# Mutating a nanobody against a Campylobacter beta-lactamase

The target was a beta-lactamase from Campylobacter, possibly a single domain of the full protein.

Target sequence: MRAVSRGEWANAVQYFTAACYNYNDNEAGSCKELGVIYEYGKGGAGPQRVKKNDALSKQAYAQCCKKSGGLMRECCKKVGK

Starting nanobody, 124 residues: QVQLQESGGGLVQAGGSLRLSCATSTHLSRILKAAWFRQAPGKEREFVAVLELSSGSTDYANSVKNRFTISRDNAKNTVYLQMNSLKPEDTAVYYCAALVRRRYGGYSYESLNWGQGTQVTVSS

The site was largely helical. It took in the target's N-terminal residues and nearby F16, an acidic loop (D25, N26, E27) leading into the helix bearing A28 to E33, and the stretch from K66 to the hydrophobic pair L71 and M72. The nanobody met it mainly with CDR3, while its K33, A35 and V50 gathered around target L71.

Every structure here, and every gain, loss or tie in binding, was a computational estimate rather than a measurement. Each mutant was made from the best design so far, the incumbent, and compared with it.

## S111N

The S111N mutant was predicted to bind the target far better and became the incumbent. Serine at this CDR3 position had hydrogen-bonded to the backbone of target N26. Asparagine kept that bond, reached the backbone of A28 and G29 too, and rested against G29. Helix starts expose unpaired backbone groups, which probably suited an amide able to both donate and accept. Framework W114 also gained a bond to the backbone of target K67.

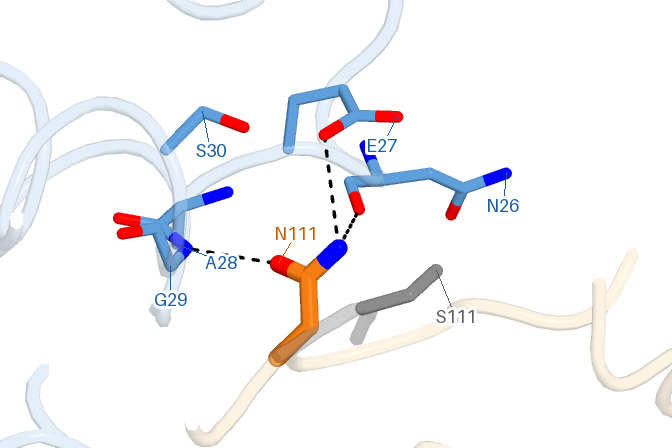
S111N beside target N26 to S30, with the old side chain gray, the new one orange and target residues blue. Dashes in these pictures mark polar contacts in a single prediction; the text follows the consensus of the predictions, so the two can differ.

## Y107V

In the model, Y107V left the nanobody much worse at binding. The CDR3 tyrosine had lain against target R2, V4 and E33 and hydrogen-bonded to E33. Valine touched only V4, apparently too short to span this surface.

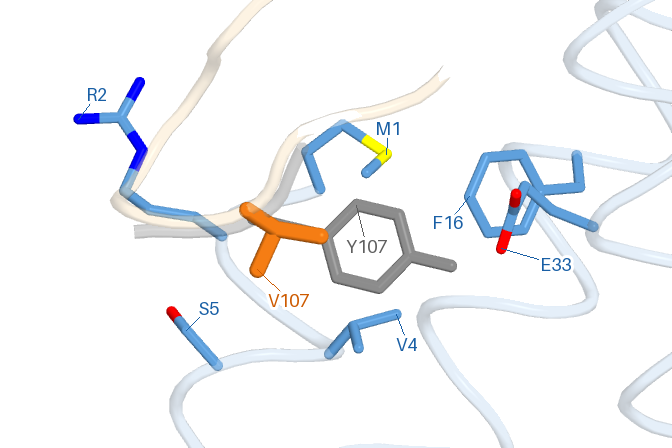
Y107V with target R2, V4, F16 and E33.

## L99W

Predicted binding after L99W fell far below the incumbent's. This CDR3 leucine had nestled against target M72, and with tryptophan no reliable complex emerged. The indole may have been too bulky, though there were no contacts to check that against.

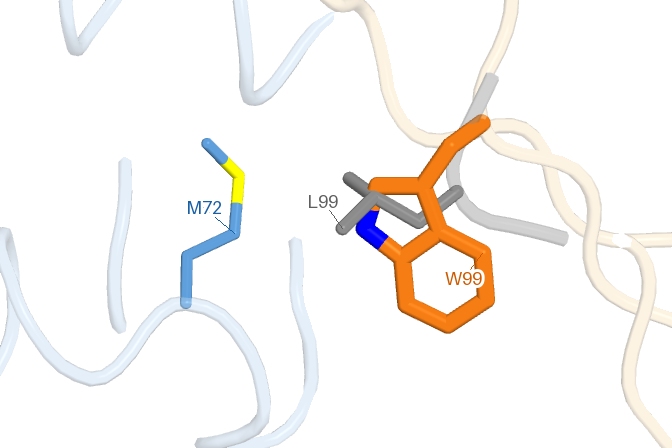
L99W beside target M72.

## L99V and N111K

With L99V and N111K together, computed binding went down. Valine contacted target L71 in place of M72, while lysine leaned on target N26 without asparagine's backbone bonds. The salt bridge from framework R45 to target D25 also disappeared. Either mutation could have been responsible.

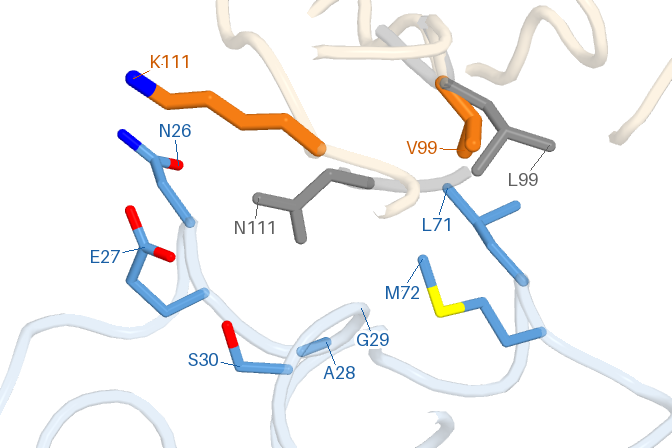
L99V and N111K with target N26 to S30, L71 and M72.

## G106Q and Y109W

The mutant carrying G106Q and Y109W, both in CDR3, was predicted to bind far worse. Glycine had made no lasting contact, whereas tyrosine had sat against target G29 and E33. The mutant could not be placed with confidence, so the cause remained open.

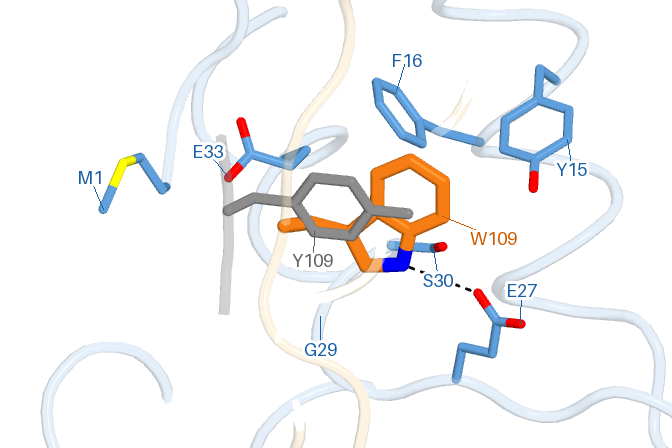
Y109W with target Y15, F16, G29 and E33.

## N111W

N111W appeared to leave modelled binding no better or worse, and asparagine stayed. Tryptophan gave up the backbone hydrogen bonds and lay against target N26 and E27. Its broad ring may have buried enough surface to compensate, suggesting more than one way to hold this loop.

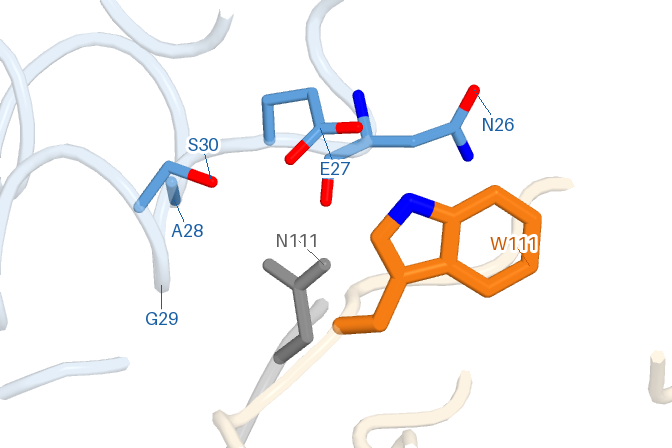
N111W beside target N26 to S30.

## L112V

Predicted binding after L112V was far better than the incumbent's, and the mutation was carried forward with S111N. Leucine at this CDR3 position had touched target S68 and L71; valine kept both and added M72. The shorter, beta-branched side chain probably fitted this hydrophobic patch more snugly. Elsewhere, binder G106 gained a backbone-to-backbone bond with target A3, and binder Y107 traded target E33 for A3 and A12.

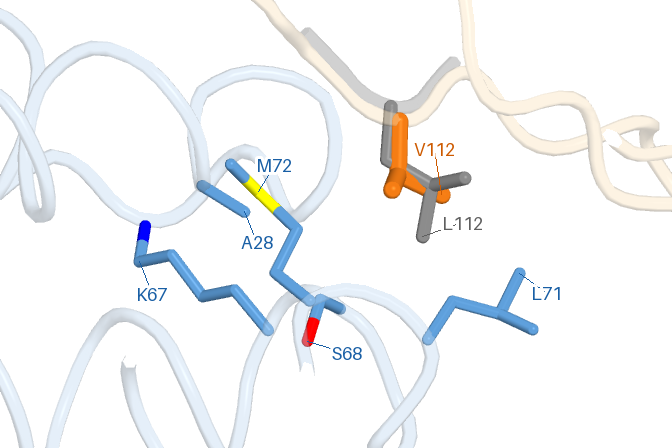
L112V with target S68, L71 and M72.

## G106W

With G106W, computed binding stayed put, and glycine was retained. Its backbone bond to target A3 gave way to one with V4, and the indole settled against V4 and S5. Neighbouring binder Y107 left target A3, A12 and Y15 for E33, so gains and losses plausibly cancelled.

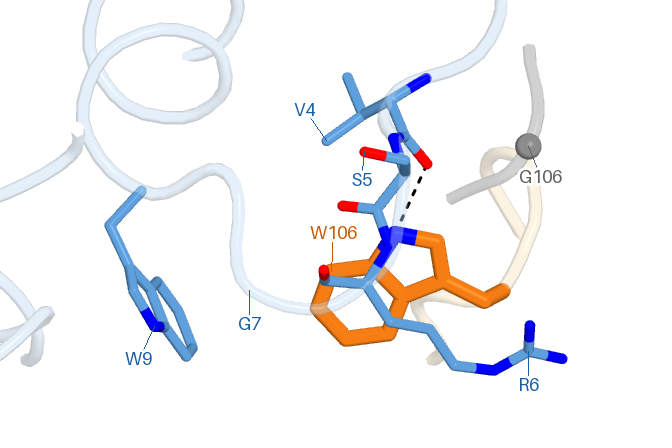
G106W near target V4 and S5, with the old binder laid onto the new pose.

## Y107F

The Y107F mutant was predicted to bind about equally well and was not kept. Tyrosine had covered target A3, V4, A12, Y15 and F16, while phenylalanine lay against M1, V4 and E33. Set beside the valine result, this suggested that the ring mattered and the hydroxyl was dispensable.

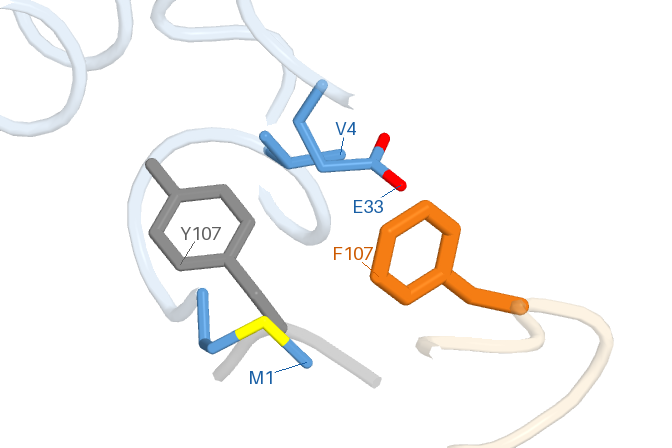
Y107F near target M1, V4 and E33, with the old binder superimposed on the new pose.

## N111T

In the model, N111T made the nanobody a worse binder. Threonine merely grazed target N26 and E27, and the side chain's bonds to the target backbone were gone, as was the salt bridge from binder R45 to target D25. It seemed to offer neither asparagine's polar reach nor tryptophan's surface.

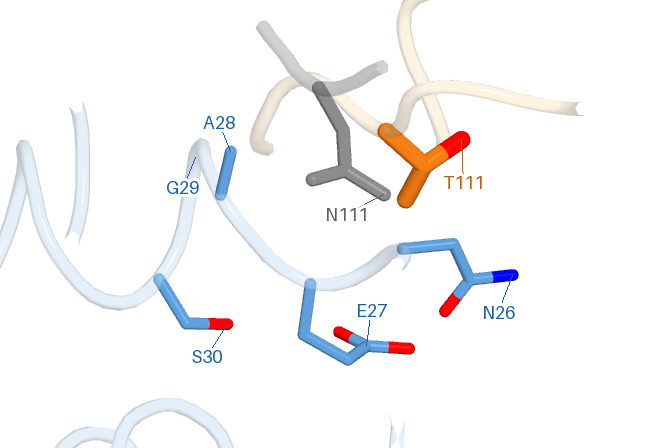
N111T beside target N26 to S30.

## R103P and N111Q

Expected binding after R103P and N111Q was far below the incumbent's, with no trustworthy pose. CDR3 residue R103 had made no persistent contact, but proline could have distorted the loop. Equally, glutamine's extra methylene could have carried the amide past the target backbone that asparagine had held.

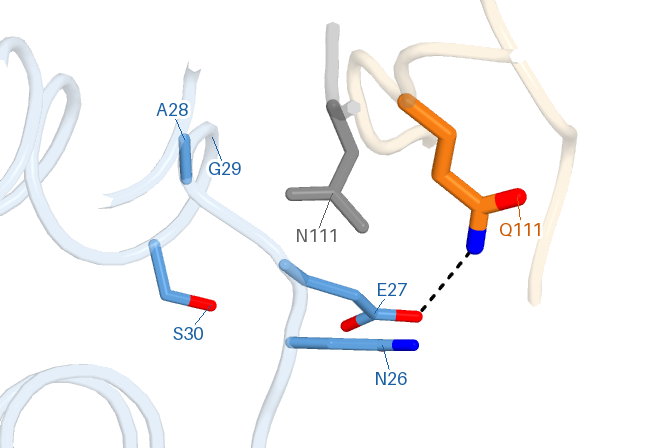
N111Q beside target N26 to S30.

## Y109R and V112L

With Y109R and V112L, predicted binding dropped sharply. Tyrosine had hydrogen-bonded to target Y15 and S30 and touched F16, G29 and E33. Arginine kept only the Y15 bond and lay against E27, while the restored leucine lost target L71 and M72. The pose shifted, and the salt bridges from binder R45 and R102 broke. Undoing L112V probably contributed, leaving arginine's share unknown.

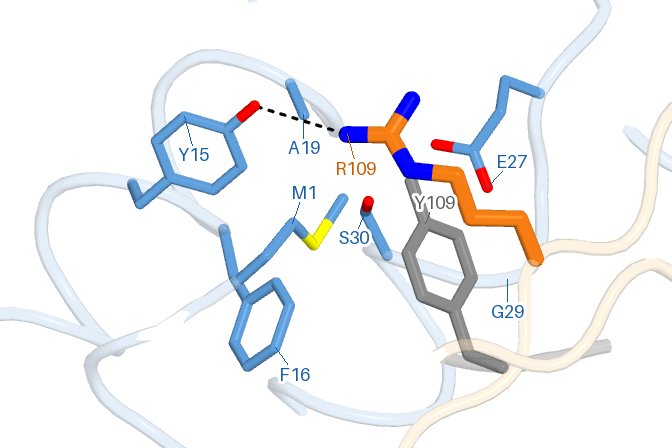
Y109R with target Y15, F16, E27 and S30.

## K33W

The K33W mutant was predicted to bind far worse. By now this CDR1 lysine had no stable target contact, and tryptophan made none either. Nearby binder A35 lost touch with target L71, hinting at crowding, but the contacts did not explain so large a loss.

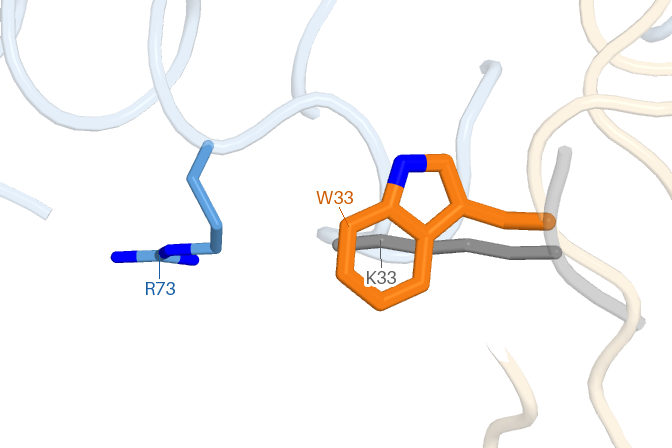
K33W near target R73.

## L32E and N111S

Together, L32E and N111S left modelled binding much weaker. Neither residue at CDR1 position 32 engaged the target steadily. Serine bonded to target E27 and the backbone of A28 and G29 but let go of N26, and binder R45 and W114 both lost target D25. Serine's earlier showing made it a suspect, although glutamate might also have unsettled CDR1.

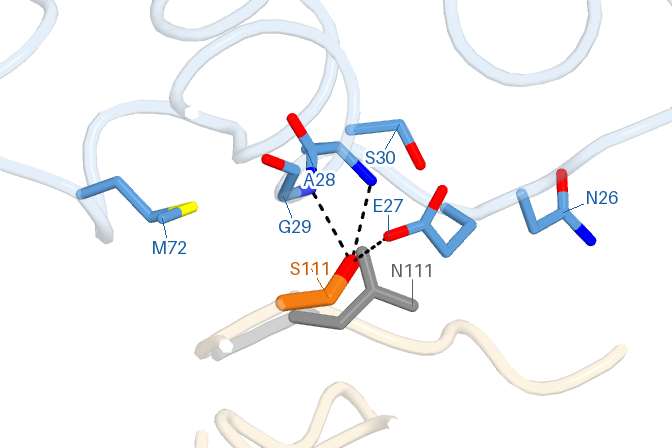
N111S with target N26 to S30 and M72.

## A35M

Computed binding after A35M was far worse than the incumbent's. Both side chains at this CDR1 position touched target L71, but with methionine, framework F37 lost target G69 and R45 lost target D25. The longer side chain probably wedged apart surfaces that alanine had let meet.

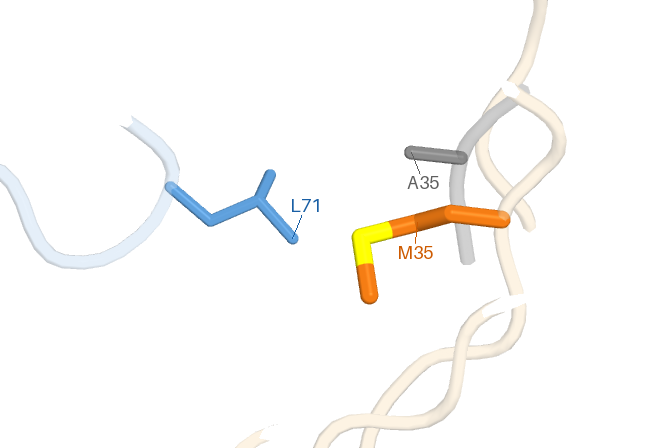
A35M beside target L71.

## S57R and V100G

With S57R in CDR2 and V100G in CDR3, predicted binding went up, and both were kept. Neither position held a steady target contact before or after. Binder Y104 moved from target Y15 to M1, binder Y107 gained M1 and a hydrogen bond to E33, and binder G106 and Y107 released target A3. Glycine may have let CDR3 resettle, or arginine may have complemented the acidic loop from a distance, but neither was tested alone.

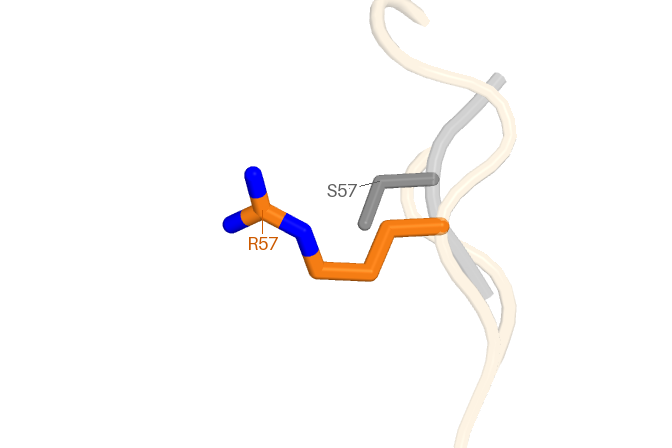
S57R, with no target residue close enough to be drawn.

## S57R, V100G, S111N and L112V combined

The best design overall carried these four mutations. Its interface was confidently modelled, and it was predicted to bind far better than the starting nanobody.

Final sequence: QVQLQESGGGLVQAGGSLRLSCATSTHLSRILKAAWFRQAPGKEREFVAVLELSSGRTDYANSVKNRFTISRDNAKNTVYLQMNSLKPEDTAVYYCAALGRRRYGGYSYENVNWGQGTQVTVSS

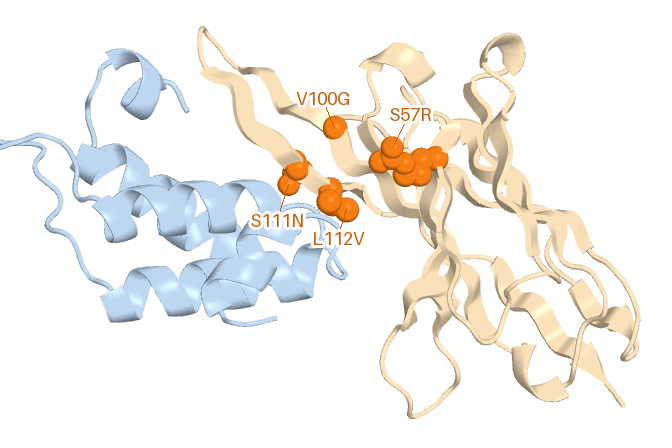
The final complex, with the target pale blue, the binder pale orange and side chains that differ from the start as orange spheres.

## What this target wants from a binder

The predictions most clearly favored asparagine at binder position 111, bonding to the backbone of target N26, A28 and G29, and compact valine at 112, against target S68, L71 and M72. Tryptophan matched asparagine at 111, whereas serine and threonine fell short. Position 107 called for an aromatic ring near target V4, and position 35 for a small side chain beside target L71.

Around these, binder Y109 lay along the target helix at G29 and E33, and framework F37 and W114 covered target G69. Binder R45, R102 and E110 paired with target D25, E27 and K32, respectively. None of these binder residues was mutated alone, so their importance rested on the modelled contacts.

The predictions disfavored added bulk at binder positions 33, 35 and 99, around target L71 and M72. On that patch, the gain came from a smaller hydrophobic side chain.